The target is Rpo10, a small subunit of the DNA-directed RNA polymerase of Sulfolobus acidocaldarius. Its site spans helices and neighbouring loops, mixing hydrophobic, polar and charged side chains. The binder is an antibody Fv.

Target sequence: MIIPIRCFTCGAVVADKWEPFSNRVMGGEDPEKVLTELGVNRYCCRRMLLSHVNIIREIIHYTRPI

Starting design: VH: EVQLVQSGAEVKKPGSSVKVSCKASGYTFNAYTMSWVRQAPGQGLEWMGEIVPLFNIAYYAQKFQGRVTITADESTSTAYMELSSLRSEDTAVYYCARGDPGTGYALYWGQGTLVTVSS VL: NFMLTQPHSVSESPGKTVTISCTRSSGNIEDFGVQWYQQRPGSAPTTVIYRSDERPSGVPDRFSGSIDSSSNSASLTISGLKTEDEADYYCQSEDSDTPDTVFGGGTKLTVL

The two are predicted to dock like this:
Amino acid sequence: MIIPIRCFTCGAVVADKWEPFSNRVMGGEDPEKVLTELGVNRYCCRRMLLSHVNIIREIIHYTRPI
Amino acid sequence: EVQLVQSGAEVKKPGSSVKVSCKASGYTFNAYTMSWVRQAPGQGLEWMGEIVPLFNIAYYAQKFQGRVTITADESTSTAYMELSSLRSEDTAVYYCARGDPGTGYALYWGQGTLVTVSS
Amino acid sequence: NFMLTQPHSVSESPGKTVTISCTRSSGNIEDFGVQWYQQRPGSAPTTVIYRSDERPSGVPDRFSGSIDSSSNSASLTISGLKTEDEADYYCQSEDSDTPDTVFGGGTKLTVL
Repeated sequence: MIIPIRCFTCGAVVADKWEPFSNRVMGGEDPEKVLTELGVNRYCCRRMLLSHVNIIREIIHYTRPI
Repeated sequence: EVQLVQSGAEVKKPGSSVKVSCKASGYTFNAYTMSWVRQAPGQGLEWMGEIVPLFNIAYYAQKFQGRVTITADESTSTAYMELSSLRSEDTAVYYCARGDPGTGYALYWGQGTLVTVSS
Repeated sequence: NFMLTQPHSVSESPGKTVTISCTRSSGNIEDFGVQWYQQRPGSAPTTVIYRSDERPSGVPDRFSGSIDSSSNSASLTISGLKTEDEADYYCQSEDSDTPDTVFGGGTKLTVL
């Protein structure tokens, strides 16, 4: 799975927020709070990150050796 | 293939509630935002809200805040829209719709559910 | 929030070209994608343009979308007009400051 570099709606760079967002949410933090603390304030960008967390975890989970 | 199949038409009295379902198939349900759009007879399209199923986070149009509840059930791949305190002006066809991952636009539309509110 | 304004109706003859405008009241239209939906009577909407100028699979290339930043508007252009193109057309865009998605009021296209 390829993480988009830019938001499909507004074109802002989102790729640099993906790893810190994913790590903190997988560590149990509230996703909305994490987005705000990372400076992701535009709703289109927030939606972009909120929809892609599961795709990365699915790929890593299903494609890793047992 | 992506399919969105909605529940059947409903007739409701003013003051009651309605809950419309949208069963999704052909894709990973949690990976996509699901939107709800309505259309009153002879009128245009009106966005009601959306849900991000993975985190159970819903956003609502300001007009419907407090009256609409959008939920999702991953185990059945079904989204729901519940509208309370129904009025005659809530008579409309209600659509679910889905776009690309992380987007709020539509590429796939449900067939629509007519809700008639009559006294 | 903002509004998207469309002409109420447009008409044109088969084989000709029609353009439907969609003007954004605030914020720069170029900063957000614009979608176009077609709705034939009695049917659910279908998507003919997304992200301002892209066509979903199966949509003929005679449908095209464009942005004019100077007028803060988007346009849907349908060339080689066919009677089956007679429908209502809605533009749609998003806001950055709210989760709201906004539709234009719709344009009735009549093919005469």

All structures here are modelled, and every gain or loss in binding is a computed judgement of the predicted interface, not a measurement. Binder residues are marked HC for the heavy chain or LC for the light, and unmarked residues belong to the target. Numbering runs sequentially along each chain, without an antibody numbering scheme.

At the start, the target's R47 forms salt bridges with HC E50 and LC E94 and rests against HC T33. In CDR-H2, HC V52, HC F55 and HC I57 gather around L50, while HC Y59 hydrogen-bonds to E32. HC T103 and LC R51 meet F8, and CDR-L3 lies along T9, R42 and Y43.

What happens when the starting design receives HC A31S+L54I and LC F32S+S96H?

Result: Predicted affinity increases, and this becomes the best design so far. In CDR-L3, LC H96 keeps the serine's contact with R42, reaches C44 and forms a backbone-to-backbone hydrogen bond with Y43. HC I54 settles against N54, where the leucine only grazed L50. HC S31 and LC S32 stay peripheral. Elsewhere, backbone hydrogen bonds appear from HC G102 to S51 and from LC P99 to R47, while HC T33 and HC I57 lose some packing. The new bonds and packing plausibly help, but no single replacement can take the credit.

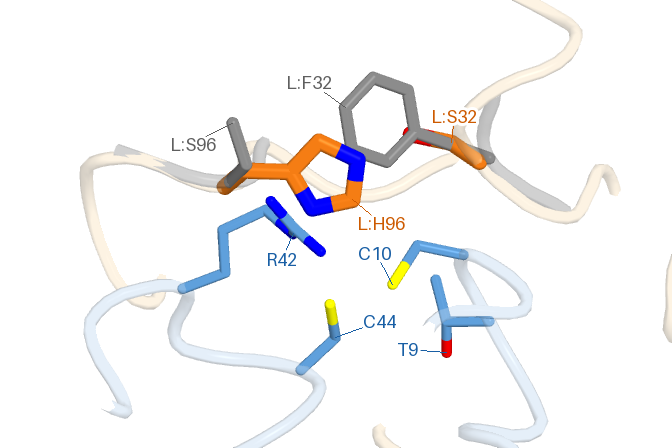
LC S96H+F32S with T9, C10, R42 and C44, showing old side chains in gray, new ones in orange and target residues in blue. Each close-up shows one of several predicted models, with close polar atoms joined by dashes; some don't hold up in repeat predictions, and the text doesn't count them.

How does the design respond to HC T33H, in CDR-H1, together with LC H96Q?

Result: Predicted affinity is about the same, so neither is kept. HC H33 lies against R47 and hydrogen-bonds to S51, which the threonine hardly reached. LC Q96 preserves the backbone bond to Y43 but gives up packing with R42 and C44. HC E50 also loses its packing with R47, and HC I54 with N54. Gains and losses may simply cancel.

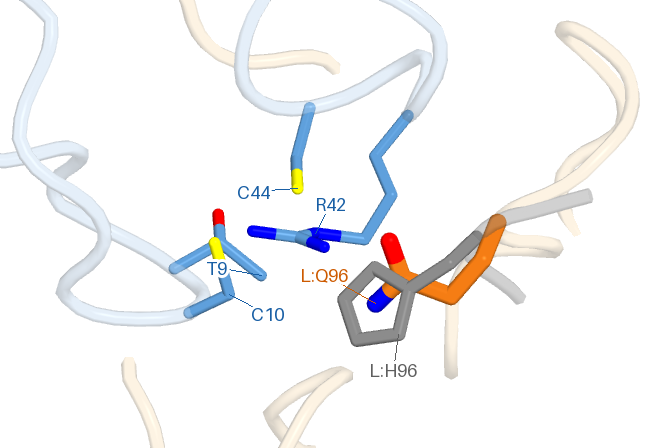
LC H96Q beside the target's T9, C10, R42 and C44.

What does HC V52W do in CDR-H2?

Result: Predicted affinity decreases sharply, and the valine stays. It sits against L50, and a much bulkier tryptophan may not fit that space. This variant has no reliably modelled arrangement, however, so crowding is only an inference.

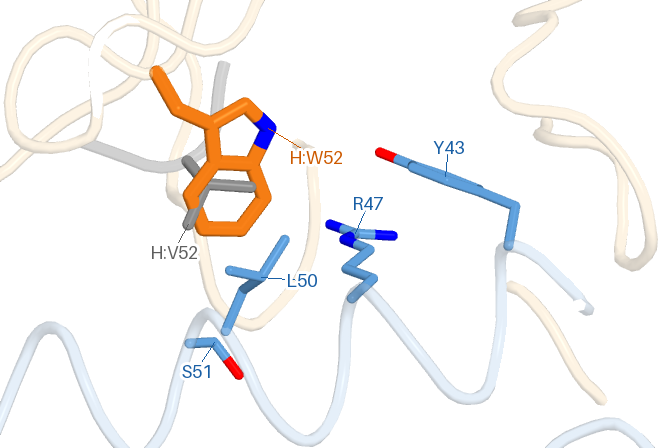
HC V52W with the target's Y43, R47, L50 and S51.

What follows from HC I54D with LC E94Y+H96D+T98L?

Result: The set decreases predicted affinity and is dropped. Both aspartates find salt bridges, HC D54 with R57 and LC D96 with R42. Yet LC Y94 loses the glutamate's salt bridge to R47 and hydrogen bond to T9, and the backbone bonds to Y43 and S51 disappear. LC L98, like the threonine, only skims Y43. The new charge pairs apparently fail to repay what is lost.

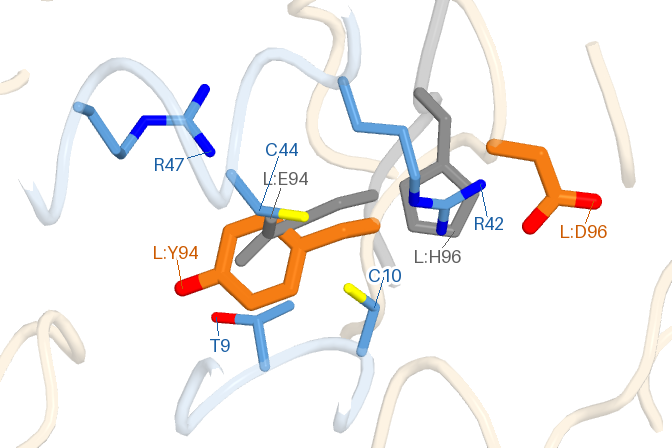
LC H96D+E94Y near the target's T9, C10, R42, C44 and R47.

In CDR-H3, what is the effect of HC G102S?

Result: Predicted affinity decreases, so the glycine remains. Its backbone hydrogen bond to S51 vanishes with serine, which merely brushes F8. HC T103 loses its packing with F8, although HC P101 now meets S51 and HC I57 meets L50. Glycine allows backbone shapes that other residues resist, and this loop may rely on one.

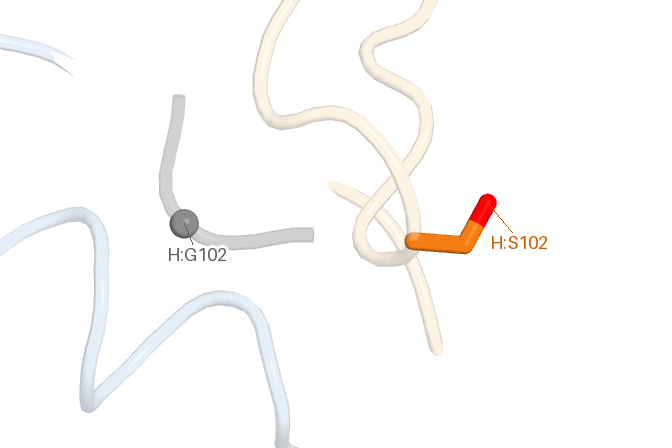
HC G102S, with the old binder laid onto the new pose and no target residue near enough to draw.

And what of LC S32H, in CDR-L1?

Result: There is a decrease in predicted affinity, and the serine is retained. Either residue makes only glancing contact with T9, so the contacts do not explain the difference.

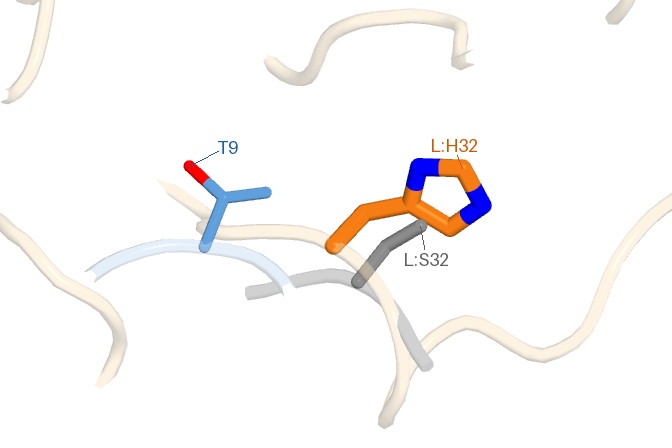
LC S32H next to the target's T9.

Where does pairing HC I57Y with LC E94A lead?

Result: To a large decrease in predicted affinity, and both are discarded. HC Y57 rests against E32 just as the isoleucine did. LC A94, short and uncharged, loses the glutamate's hold on T9 and R47, and the bond from HC G102 to S51 also goes. Removing the glutamate is the likelier cause, though this trial does not isolate it.

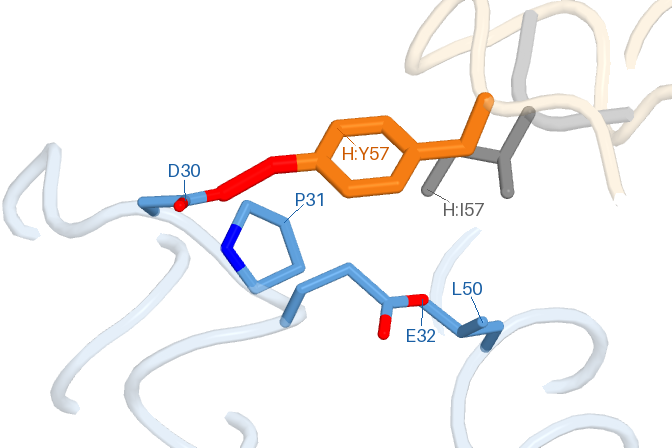
HC I57Y among the target's D30, P31, E32 and L50.

How does HC V52I fare alongside LC S32N+E94S+T98S?

Result: Predicted affinity decreases, leaving the best design so far unchanged. HC I52 still meets L50, while LC N32 and LC S98 remain marginal. LC S94 has no lasting contact with the target, suggesting that a small hydroxyl cannot stand in for a carboxylate reaching T9 and R47. HC I54 also leaves N54 and HC G102 loses its bond to S51, so the blame may be shared.

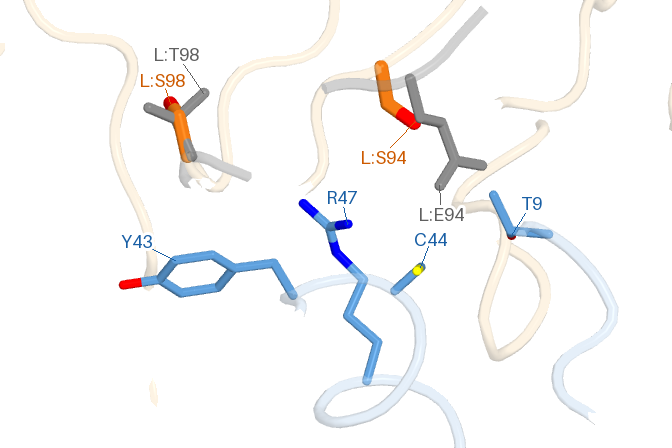
LC E94S+T98S with the target's T9, Y43, C44 and R47.

What comes of replacing glycines in both chains, with HC G104D and LC G33T?

Result: Predicted affinity increases, and both are carried forward. In CDR-H3, HC D104 lies against R47 and forms a salt bridge with it, where glycine scarcely made contact. In CDR-L1, LC T33 trades a backbone hydrogen bond with T9 for packing against it. Both side chains may fill unused space, but their contributions are not separated here.

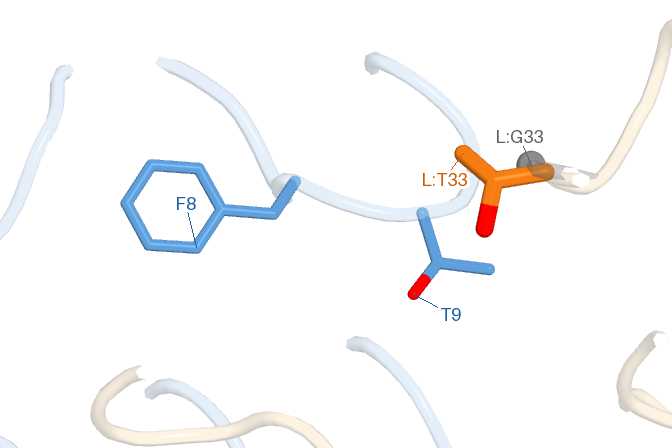
LC G33T beside the target's F8 and T9.

What happens with HC I57V+P101F+T103D and LC H96N?

Result: Predicted affinity decreases greatly, and none is adopted. LC N96 reproduces the histidine's contacts, which points suspicion at the heavy chain. There the shorter HC V57 loses P31, HC F101 leaves M1 for faint contact with F8 and H52, and HC D103 loses the threonine's packing with F8. A carboxylate is probably a poor neighbour for that nonpolar ring, and removing the proline may loosen the loop.

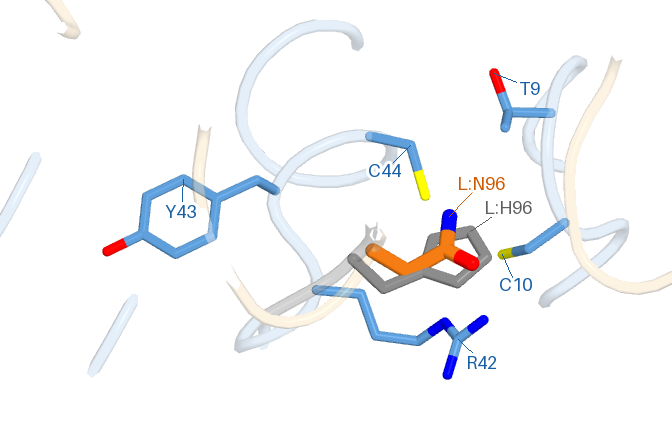
LC H96N near the target's T9, C10, R42, Y43 and C44.

What do HC D100G and LC S32N do together?

Result: They decrease predicted affinity and are set aside. HC D100 lies against F8 in the best design so far, whereas glycine makes no stable contact. LC N32, like the serine, only grazes T9. Lost packing or a more flexible CDR-H3 could be responsible, though the light-chain replacement cannot be excluded.

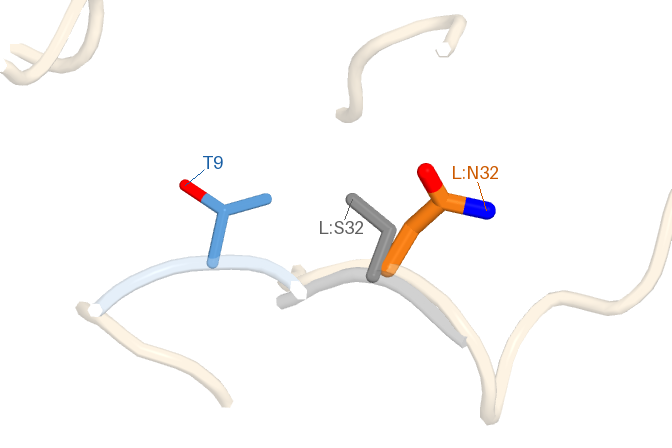
LC S32N with the target's T9.

What if an acid becomes its amide, in HC D104N?

Result: Predicted affinity holds roughly level, and the aspartate stays. Asparagine keeps the packing against R47 without the salt bridge. This suggests that whatever the position contributes comes more from occupying the space than from carrying a charge.

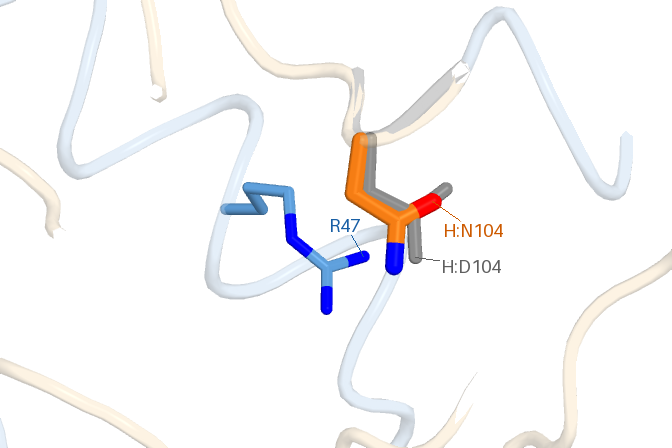
HC D104N beside the target's R47.

Back in CDR-H1, how does HC T33I fare?

Result: It increases predicted affinity, giving a new best design so far. Threonine only brushed R47 and S51, while isoleucine fits against R47. Arginine offers a hydrocarbon stem as well as a charged tip, so a larger nonpolar neighbour plausibly suits it. Histidine here also reached R47 without a net gain, but it is more polar and came with another replacement.

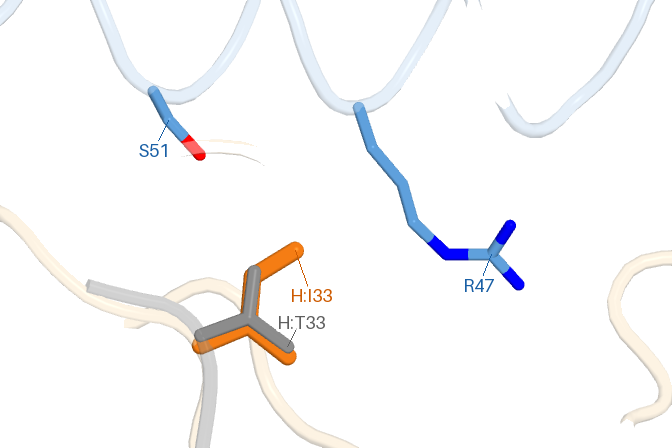
HC T33I with the target's R47 and S51.

What does LC P99D bring to CDR-L3?

Result: Predicted affinity decreases steeply, and the proline is kept. Aspartate still touches Y43 and gains a salt bridge with R47, but the backbone hydrogen bond to R47 is lost. Proline may hold the loop in the shape that bond requires. With HC E50, HC D104 and LC E94 already around this arginine, another acid may also crowd like charges together.

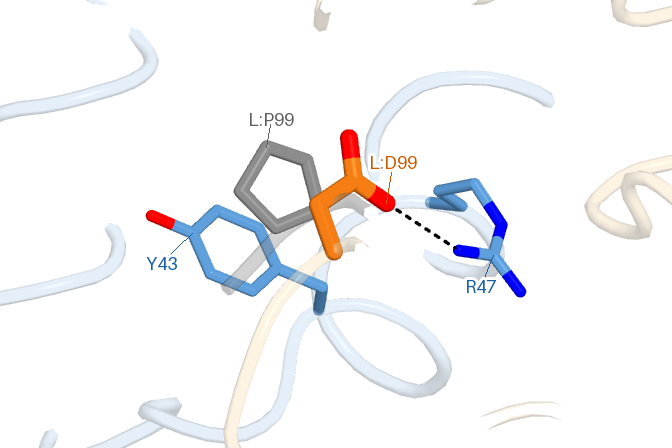
LC P99D next to the target's Y43 and R47.

What is the effect of HC I54L, which restores the starting residue, combined with LC H96Y?

Result: Predicted affinity decreases, and the pair is dropped. Local contacts explain little: HC L54 keeps N54 and adds V53, while LC Y96 matches the histidine at R42 and Y43. The visible loss is the bond from HC G102 to S51, which may reflect a subtle shift in how the binder sits.

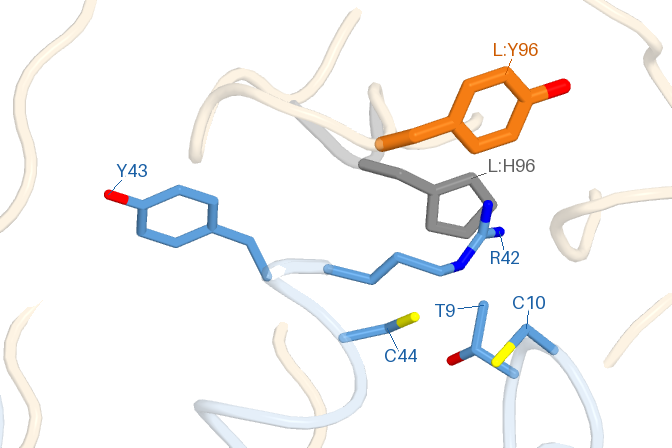
LC H96Y among the target's T9, C10, R42, Y43 and C44.

How does the interface take HC F55T+P101W with LC E94S+H96W?

Result: A large decrease in predicted affinity rules out the set. HC W101 spreads across P4, F8, M48, S51 and H52 and hydrogen-bonds to the S51 backbone, and LC W96 keeps the histidine's contacts. But HC T55 all but abandons the hydrophobic patch of V25, P31, L50 and V53, LC S94 lets go of T9 and R47, and HC G102 loses its bond. Broad new packing seems unable to offset those losses.

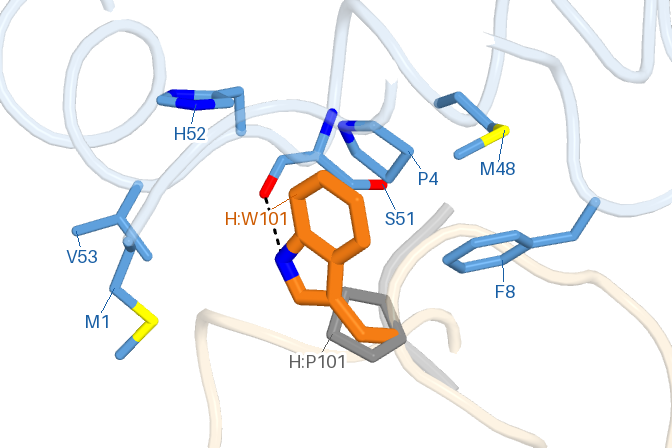
HC P101W with the target's M1, P4, F8, M48, S51, H52 and V53.

What follows from HC E50Y+Y59R and LC S32T+R51K?

Result: Predicted affinity decreases, and none is retained. HC R59 exchanges a hydrogen bond with E32 for a salt bridge, and the light-chain replacements keep similar contacts with T9 and F8. HC Y50 still lies against R47 but cannot pair with its charge, and both HC D104 and the LC P99 backbone lose their bonds to it. Disruption around this arginine is the likely explanation.

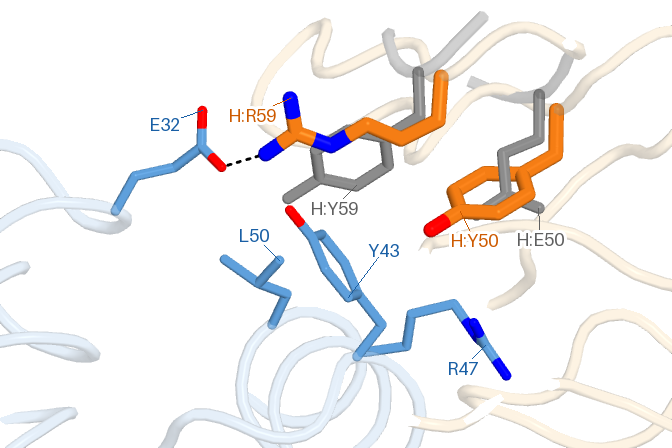
HC Y59R+E50Y near the target's E32, Y43, R47 and L50.

The best design overall carries HC A31S+T33I+L54I+G104D and LC F32S+G33T+S96H. Its predicted affinity is far higher than the starting design's, and its interface is modelled with confidence.

Final design: VH: EVQLVQSGAEVKKPGSSVKVSCKASGYTFNSYIMSWVRQAPGQGLEWMGEIVPIFNIAYYAQKFQGRVTITADESTSTAYMELSSLRSEDTAVYYCARGDPGTDYALYWGQGTLVTVSS VL: NFMLTQPHSVSESPGKTVTISCTRSSGNIEDSTVQWYQQRPGSAPTTVIYRSDERPSGVPDRFSGSIDSSSNSASLTISGLKTEDEADYYCQSEDHDTPDTVFGGGTKLTVL

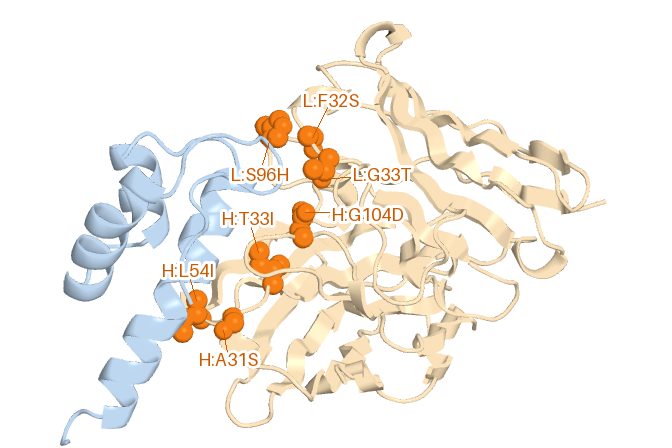
The whole final complex, with the target pale blue, the binder pale orange and side chains that differ from the start as orange spheres.

What, then, does this target want from a binder? The predictions favor surrounding R47 with both charge and packing: glutamates at HC 50 and LC 94, isoleucine at HC 33, aspartate or asparagine at HC 104, and proline at LC 99 for its backbone bond. Every trial that removes LC E94 lowers predicted affinity, although each includes other replacements.

On the hydrophobic patch around L50, they favor phenylalanine at HC 55 and a compact valine at HC 52. Glycine at HC 102 permits the bond to S51. The best design also sets histidine at LC 96 along R42 and Y43, threonine at LC 33 against T9, threonine at HC 103 against F8 and tyrosine at HC 59 against E32, though none of these is tested alone.

The predictions argue against tryptophan at HC 52, serine at HC 102, histidine at LC 32 and an extra acid at LC 99, and against giving up established packing or backbone bonds for a new salt bridge.